Nanobody designs against a DUF2007 domain-containing protein

The target is a small DUF2007 domain-containing protein from a Rikenellaceae bacterium.

Target sequence: MKDTKMDSTSLIALARFDRAEQLAVARSILDNANIDSVVRNEYTATILPLGDNFAAELMVREEDAARASRLLRDFIKGI

The site spans two helical stretches, one carrying V25, S28, I29, N32 and A33, the other R67, R70, L71, D74, F75, K77 and G78. It offers a hydrophobic patch bordered by polar and charged side chains. The binder is a 117-residue nanobody, numbered sequentially along its chain rather than by an antibody scheme.

Starting binder sequence: EVQLVESGGGLVQPGGSLRLSCVGSGRTSSITSMGWYRQAPGQEPEFLARIYRAGIAVYADSVKGRFTISRDLAKSTVYLQMDYLKPEDTAVYYCNALDVNYDEEAWGQGTQVTVSS

Predicted complex (target, then binder):
């Protein structure tokens, strides 16, 4: 498994996920295609765990954004 | 380049099943995912299912529970098993392959599926 390291490269948000397992699958799809990604968690108010408080953005290098979007197009539509 | 050939279409009664096949040839080793779409006359193409290299499968809500996408790991072949077919499933079914690293998208010629008594 390749370690992903994002330095001074410009990052673009591809998509927002409100379920951690779906984010993990999306990252696995990108990794299998050799597209580095990082997760940017949004700050949310703490609530008792009755609902889904997970909110995260999947970020990629600007140069990979078109490829990543195309790769995930149908995945995002199906979730 | 990649070439795709669909097969397995035909006439089936409501409630019946069909299995579509799509065989890829050419530069298939860099394909990142393969999927199925359909188009009925006068309609926009509709996404049905996609399977990624890691084996992950994604489905449109309209076909979840009735259609299953799968692949043959020894070949660049993808299948669509279609169960509990309805007249509304009548369309031309197209196979699609995506190679994001070469910025290529390939489509098959389509295979007709007709669900009628």
């Amino acid at each position: 498994m390749k370690d992903t390291k994002m330095d001074s490269t410009s990052l673009i948000a591809l998509a927002r996920f409100d379920r951690a397992e779906q984010l993990a699958v999306a990252r696995s799809i990108l990794d299998n295609a050799n597209i580095d990604s990082v997760v940017r968690n949004e700050y949310t108010a703490t609530i008792l765990p009755l609902g889904d408080n997970f909110a995260a953005e999947l970020m990629v290098r600007e140069e990979d954004a078109a490829r990543a979007s195309r790769l995930l197009r149908d995945f995002i539509k199906g979730i | 380049e990649v070439q795709l050939v669909e097969s397995g279409g035909g006439l089936v009664q409501p409630g019946g099943s069909l299995r579509l096949s799509c065989v890829g040839s050419g530069r298939t080793s860099s394909i990142t995912s393969m999927g199925w779409y359909r188009q009925a006359p006068g309609q926009e193409p509709e996404f049905l299912a996609r399977i990624y290299r890691a084996g992950i499968a994604v489905y449109a809500d309209s076909v979840k529970g009735r259609f299953t996408i799968s692949r043959d790991l020894a070949k660049s072949t993808v299948y669509l098993q279609m169960d509990y077919l309805k007249p509304e499933d009548t369309a031309v079914y197209y196979c699609n392959a995506l190679d994001v690293n070469y910025d290529e998208e390939a489509w098959g010629q389509g295979t007709q599926v007709t669900v009628s008594s």

All structures and binding effects here come from computation, so they are plausible estimates and not measurements.

In the starting model, the binder's CDR2 covers the hydrophobic patch, with Y52 against target I29, L71 and F75. Binder R50 forms a salt bridge with target D74, and framework residues Y37 and F47 also meet that aspartate. CDR3 lies along target R67, R70 and L71. This binder is the current lead at the outset, and each design is made from, and compared with, the lead at that point.

Design 1. Y52→W, in CDR2, lowers predicted affinity. Besides touching target I29, L71 and F75, the tyrosine hydrogen bonds to the backbone of L71 and F75. The tryptophan variant has no reliable pose, so its contacts cannot be read. The larger indole may fit this space less well than a single ring.

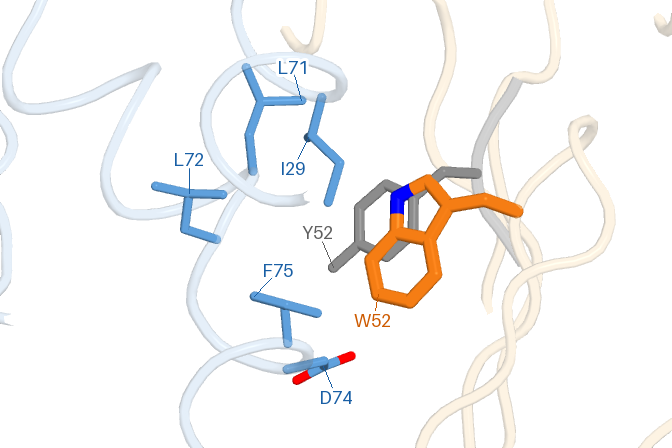
Y52→W beside target I29, L71, D74 and F75, with the old side chain in gray, the new one in orange and target residues in blue. The close-ups each come from a single predicted structure, whose polar contacts are dashed; a bond that most other predictions lack is treated as absent in the text.

Design 2. With Y52→E, predicted affinity falls sharply. Again the model cannot place the binder with confidence. Glutamate would replace an aromatic ring with a negative charge among hydrophobic side chains and near target D74, which is a likely reason for the loss.

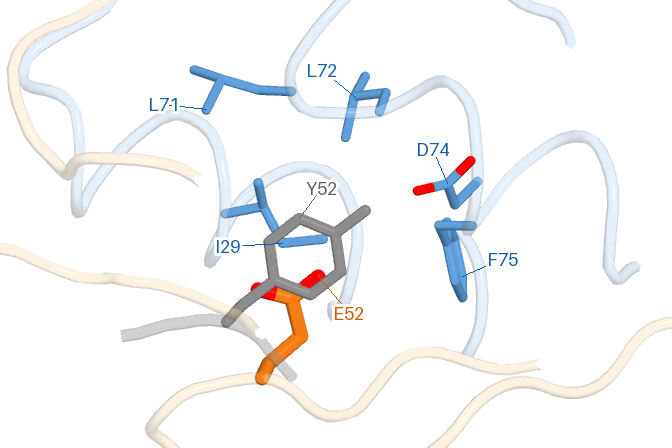
Y52→E with target I29, L71, D74 and F75.

Design 3. Y52→F raises predicted affinity. Phenylalanine keeps the ring's contacts with target I29, L71 and F75 and gives up the backbone hydrogen bonds. Those bonds apparently do not repay the cost of burying a hydroxyl, and the nonpolar ring seems to be what matters. The F52 binder becomes the current lead.

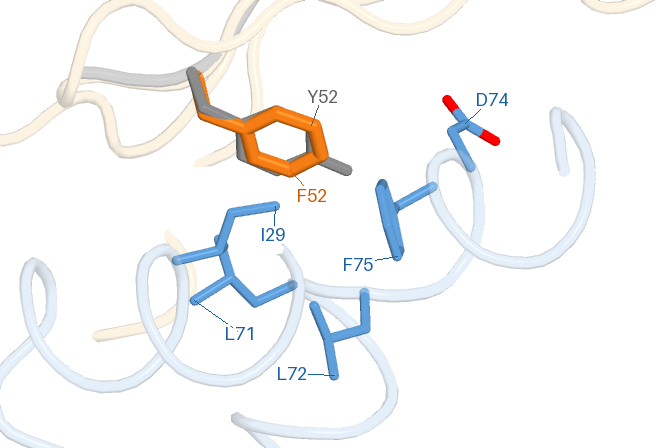
Y52→F among target I29, L71, D74 and F75.

Design 4. L98→Y, in CDR3, brings a large fall in predicted affinity. In the lead, the leucine rests against target R70. No dependable pose emerges with tyrosine, so there are no new contacts to explain the result, and the leucine stays.

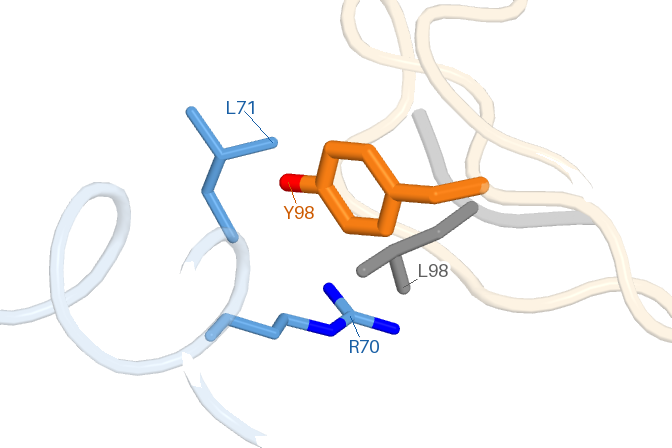
L98→Y laid onto the earlier design's pose, next to target R70 and L71.

Design 5. A54→N, in CDR2, leaves predicted affinity about the same. Alanine touches target N32, and asparagine keeps that contact while adding a hydrogen bond to target S28. An amide suits these polar neighbors, but the new bond may only replace bonds to water. The mutation is not carried forward.

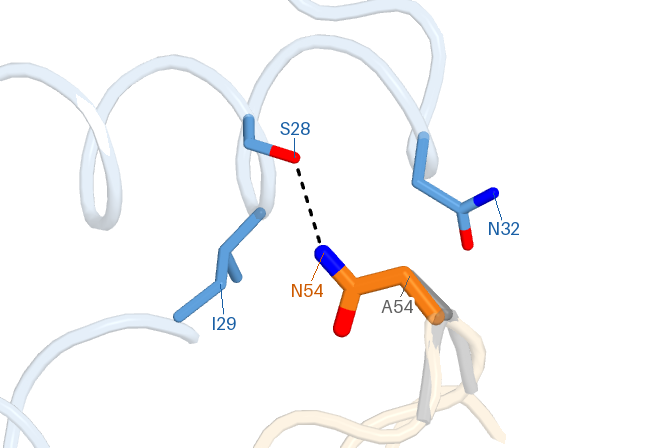
A54→N near target S28, I29 and N32.

Design 6. After D103→G in CDR3, predicted affinity drops steeply. The aspartate forms a salt bridge with target R70, and its backbone hydrogen bonds to the same arginine. The glycine variant's placement is uncertain. Losing the charge pair probably matters, and glycine may also loosen the loop.

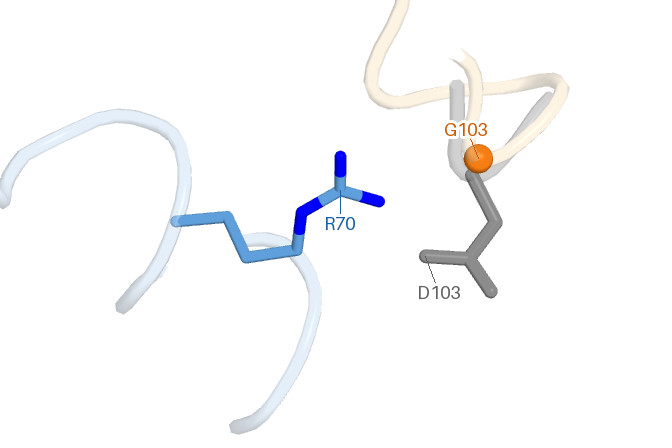
D103→G with target R70.

Design 7. L98→W sends predicted affinity far down. The leucine that leans on target R70 gives way to a much bulkier ring, and no trustworthy pose results. This lead may have trouble accommodating it, though there are no contacts to confirm that.

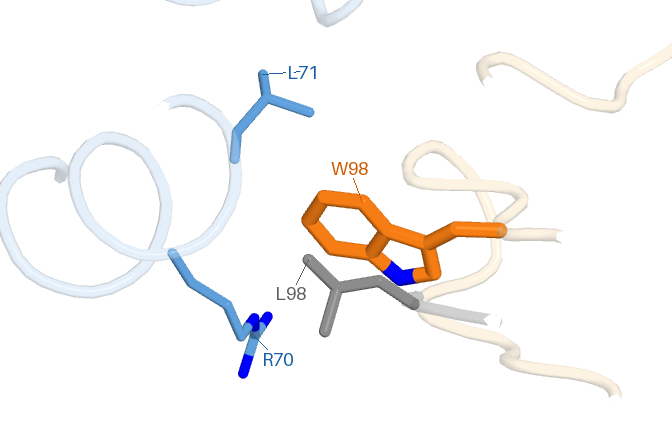
L98→W next to target R70 and L71.

Design 8. V58→T, in CDR2, makes no real difference to predicted affinity. Both side chains contact target F75. Threonine has nearly the shape of valine, so the position appears to accept a hydroxyl when the size is preserved. The lead keeps its valine.

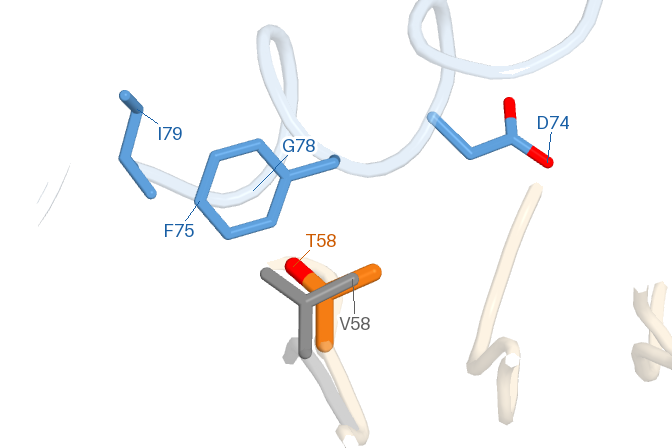
V58→T near target D74, F75, G78 and I79.

Design 9. Predicted affinity falls with L98→M. The methionine lies against target R73, where leucine lay against R70. Over in CDR2, binder I56 trades its contact with target V25 for one with S28. These changes suggest that the binder sits a little differently, which may account for the loss.

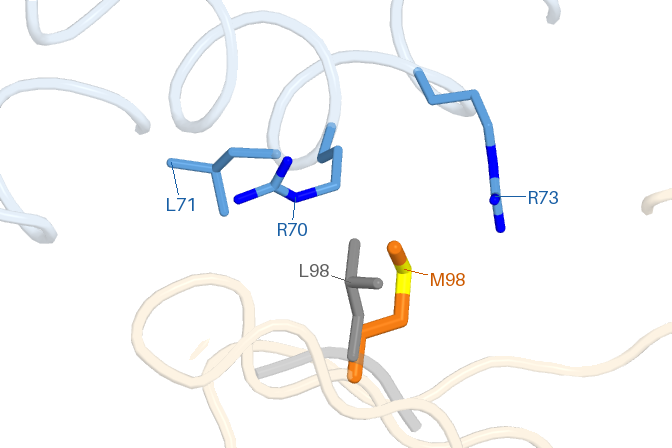
L98→M with target R70, L71 and R73.

Design 10. I56→A, in CDR2, produces a large rise in predicted affinity. Isoleucine presses against target V25 and I29, while alanine only grazes them. Its neighbors gain, however: binder R53 now lies against target N32 and hydrogen bonds to its backbone, and binder A54 reaches target I29. The isoleucine may have been propping the loop away from the helix, so that a smaller side chain lets it settle. This design, with F52 and A56, is now the current lead.

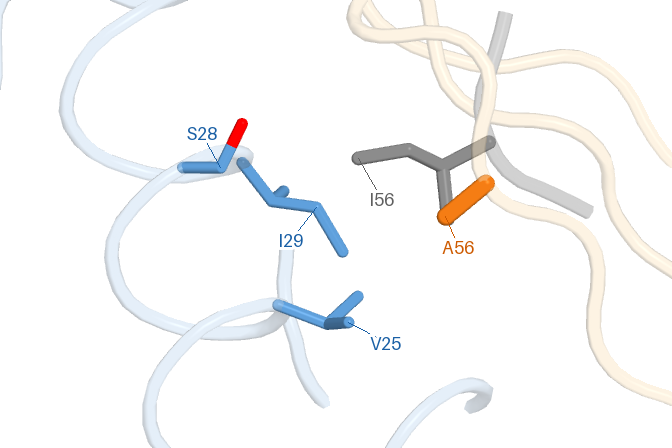
I56→A beside target V25, S28 and I29.

Design 11. A56→I and A57→T in CDR2, together with L98→Y in CDR3, lower predicted affinity. The restored isoleucine again meets target V25 and I29, and position 57 has no lasting target contact as either residue. Y98 lies against target R70 and L71, where leucine only brushed R70, and binder E105 gains a salt bridge with target R73. Meanwhile binder R53 loses its hydrogen bonds to target N32, and A54 leaves target I29. That fits the idea of isoleucine holding the loop off, but the three mutations are not separated here.

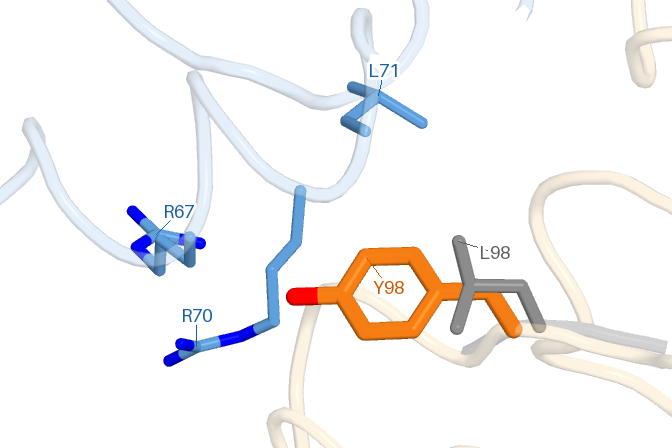
L98→Y with target R67, R70 and L71.

Design 12. Combining F52→Y, Y59→I and D103→Y makes predicted affinity fall a long way. Y52 hydrogen bonds to the backbone of target F75 but lacks phenylalanine's contact with L71. Position 59, in CDR2, scarcely reaches target G78 before or after. Y103 gives up the salt bridge with target R70 and finds no steady partner. Binder R53 and A54 also lose contacts around target N32, although V100 gains some with A33 and R67. Both the returning hydroxyl and the missing charge are plausible causes, in unknown shares.

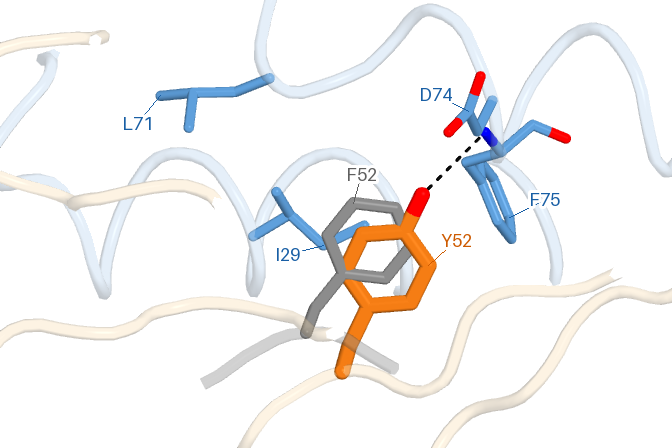
F52→Y among target I29, L71, D74 and F75.

Design 13. L98→Y alone, this time on the A56 lead, cuts predicted affinity heavily. The tyrosine reaches target L71, while binder F52 loses its own contact with that leucine and R53 loses its hydrogen bonds to target N32. New contacts appear, including binder V100 with target A33 and D103 with target R67. In this setting, the ring seems to gain L71 at the expense of CDR2's fit.

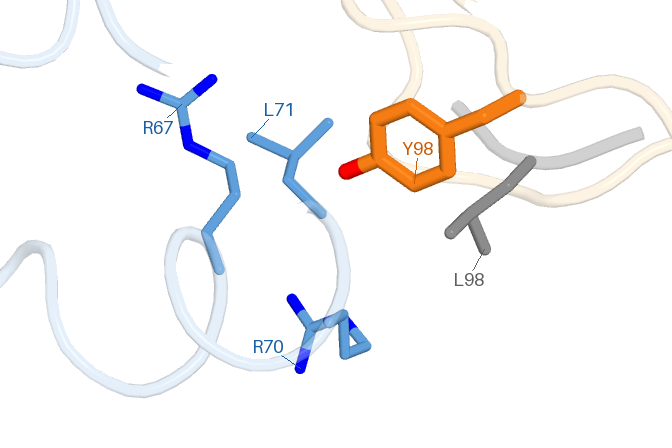
L98→Y alongside target R67, R70 and L71.

Design 14. R50→Y, A54→V and D103→Y together give a large drop in predicted affinity. The binder adopts a different pose. Y50 touches target R73 in place of the arginine's salt bridge with D74. V54 leaves target I29 and N32 for I12, L14 and A65, and Y103 leaves R70 for Q22, I76 and I79. Removing both charge pairs may leave too little to hold the original orientation, though no single mutation can be blamed.

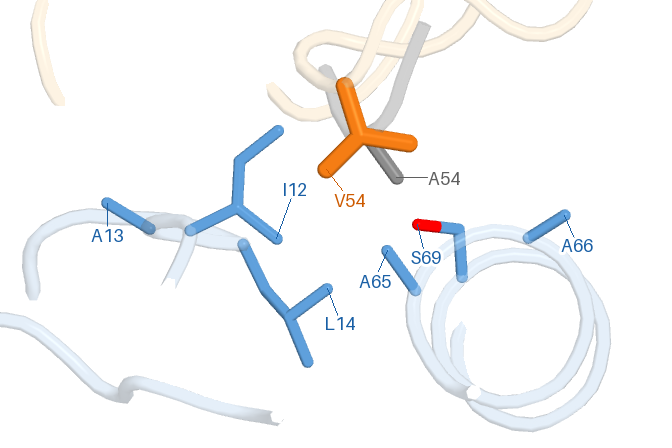
A54→V, with the old binder laid onto the new pose, near target I12, L14 and A65.

Design 15. With L98→Q, predicted affinity is much lower. Glutamine hydrogen bonds to the backbone of target R70 and touches L71, and binder V100 and E105 pick up contacts too. As in design 13, though, binder F52 parts from target L71 and R53 loses its hydrogen bonds to target N32. The shared pattern suggests that these CDR3 gains are worth less than the CDR2 contacts they displace.

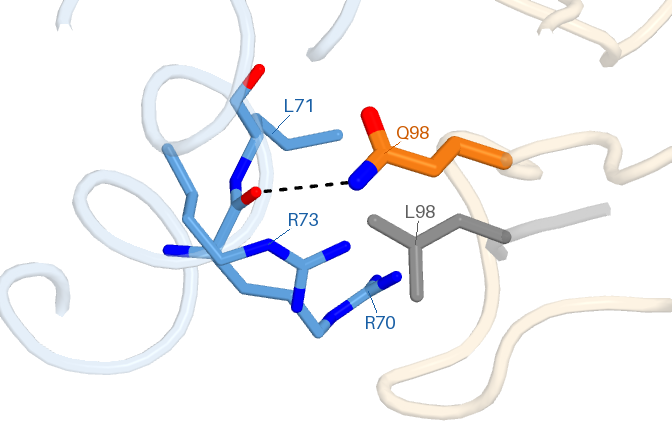
L98→Q with target R70, L71 and R73.

Design 16. D103→G, repeated on the A56 lead, makes predicted affinity fall sharply. The salt bridge with target R70 disappears, and glycine makes no consistent contact in its place. Framework K64 of the binder also loses its hydrogen bond to the backbone of target G78. Two different leads now point to the value of this aspartate.

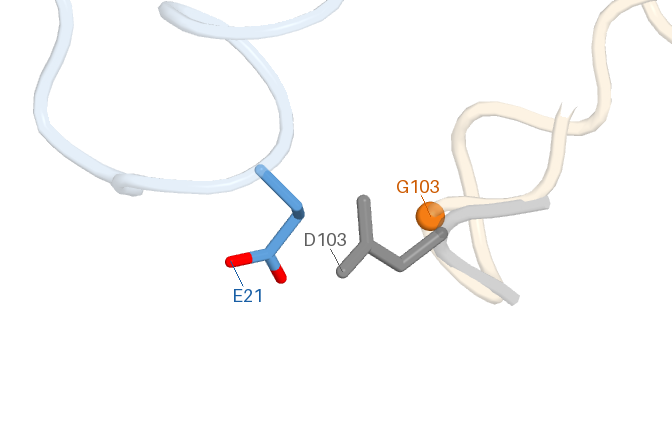
D103→G, with the old binder laid onto the new pose, and target E21.

Design 17. When A54→N, A57→T and L98→Y are made together, predicted affinity rises. N54 keeps alanine's contacts with target I29 and N32 and adds a hydrogen bond to S28, while binder A56 now rests on I29. T57 has no steady target contact. Y98 lies against target R70 and L71, and this time CDR2 keeps its hold, although binder V100 leaves target R70 and N101 loses hydrogen bonds to A33 and R67. Since Y98 alone was harmful, its effect appears to depend on the accompanying mutations. All three pass into the current lead.

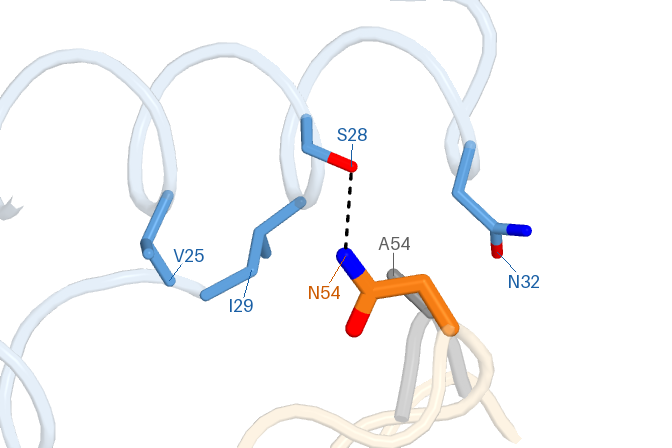
A54→N near target V25, S28, I29 and N32.

Design 18. Y98→L leaves predicted affinity essentially unchanged. Leucine touches target R70 but not L71, while binder V100 regains R70 and N101 recovers its hydrogen bonds to A33 and R67. The two arrangements seem to be an even trade. The previous gain therefore probably comes from N54, T57 or the pair, even though N54 made no difference when position 56 was isoleucine. The lead keeps Y98.

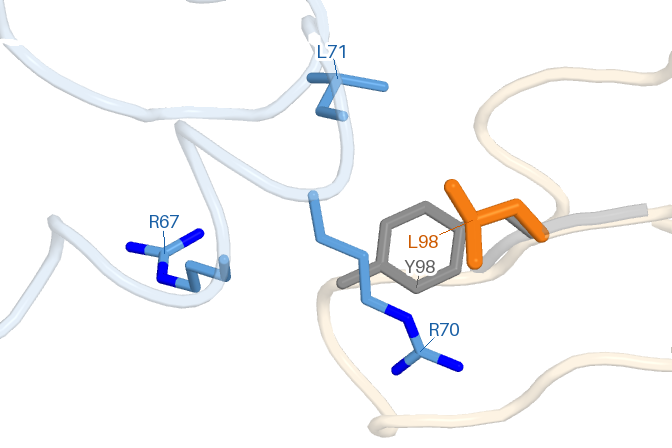
Y98→L with target R67, R70 and L71.

The best binder overall is design 17, which differs from the start by Y52→F, A54→N, I56→A, A57→T and L98→Y. Its predicted affinity is far higher than the starting binder's, and its interface is modelled with confidence.

Final binder sequence: EVQLVESGGGLVQPGGSLRLSCVGSGRTSSITSMGWYRQAPGQEPEFLARIFRNGATVYADSVKGRFTISRDLAKSTVYLQMDYLKPEDTAVYYCNAYDVNYDEEAWGQGTQVTVSS

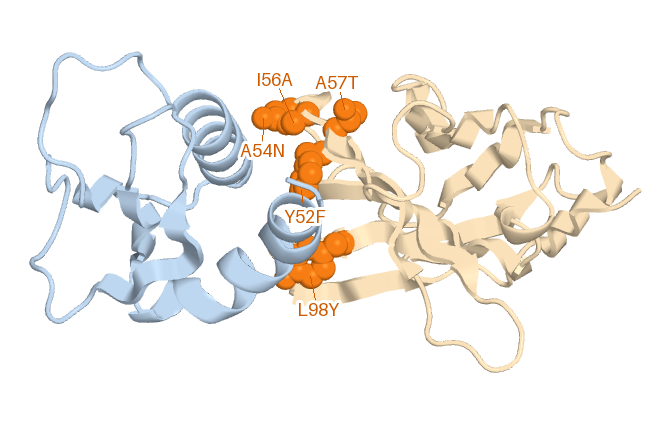
The whole final complex, with the target in pale blue, the binder in pale orange and side chains that differ from the start as orange spheres.

The predictions favor a binder whose CDR2 sits close against the target's hydrophobic patch. Position 52 does best with phenylalanine on target I29, L71 and F75, ahead of tyrosine, tryptophan and especially glutamate. Position 56 favors a small alanine over isoleucine, apparently letting R53 reach target N32 and position 54 reach I29. In that setting, asparagine at 54, bonded to target S28, is favored together with threonine at 57. Valine and threonine serve equally at 58, beside target F75.

Around the patch, the models favor keeping complementary charges. The best-supported is binder D103 with target R70, since every design that removes it fares much worse. Binder R50 with target D74, backed by Y37 and F47, also looks worth keeping, though it is never tested alone. At position 98, leucine is the safer choice: tyrosine matches it only alongside N54, A56 and T57, and tryptophan, methionine and glutamine all lower predicted affinity where tried. Above all, the predictions argue against adding a local contact that costs CDR2 its hold on target L71 and N32.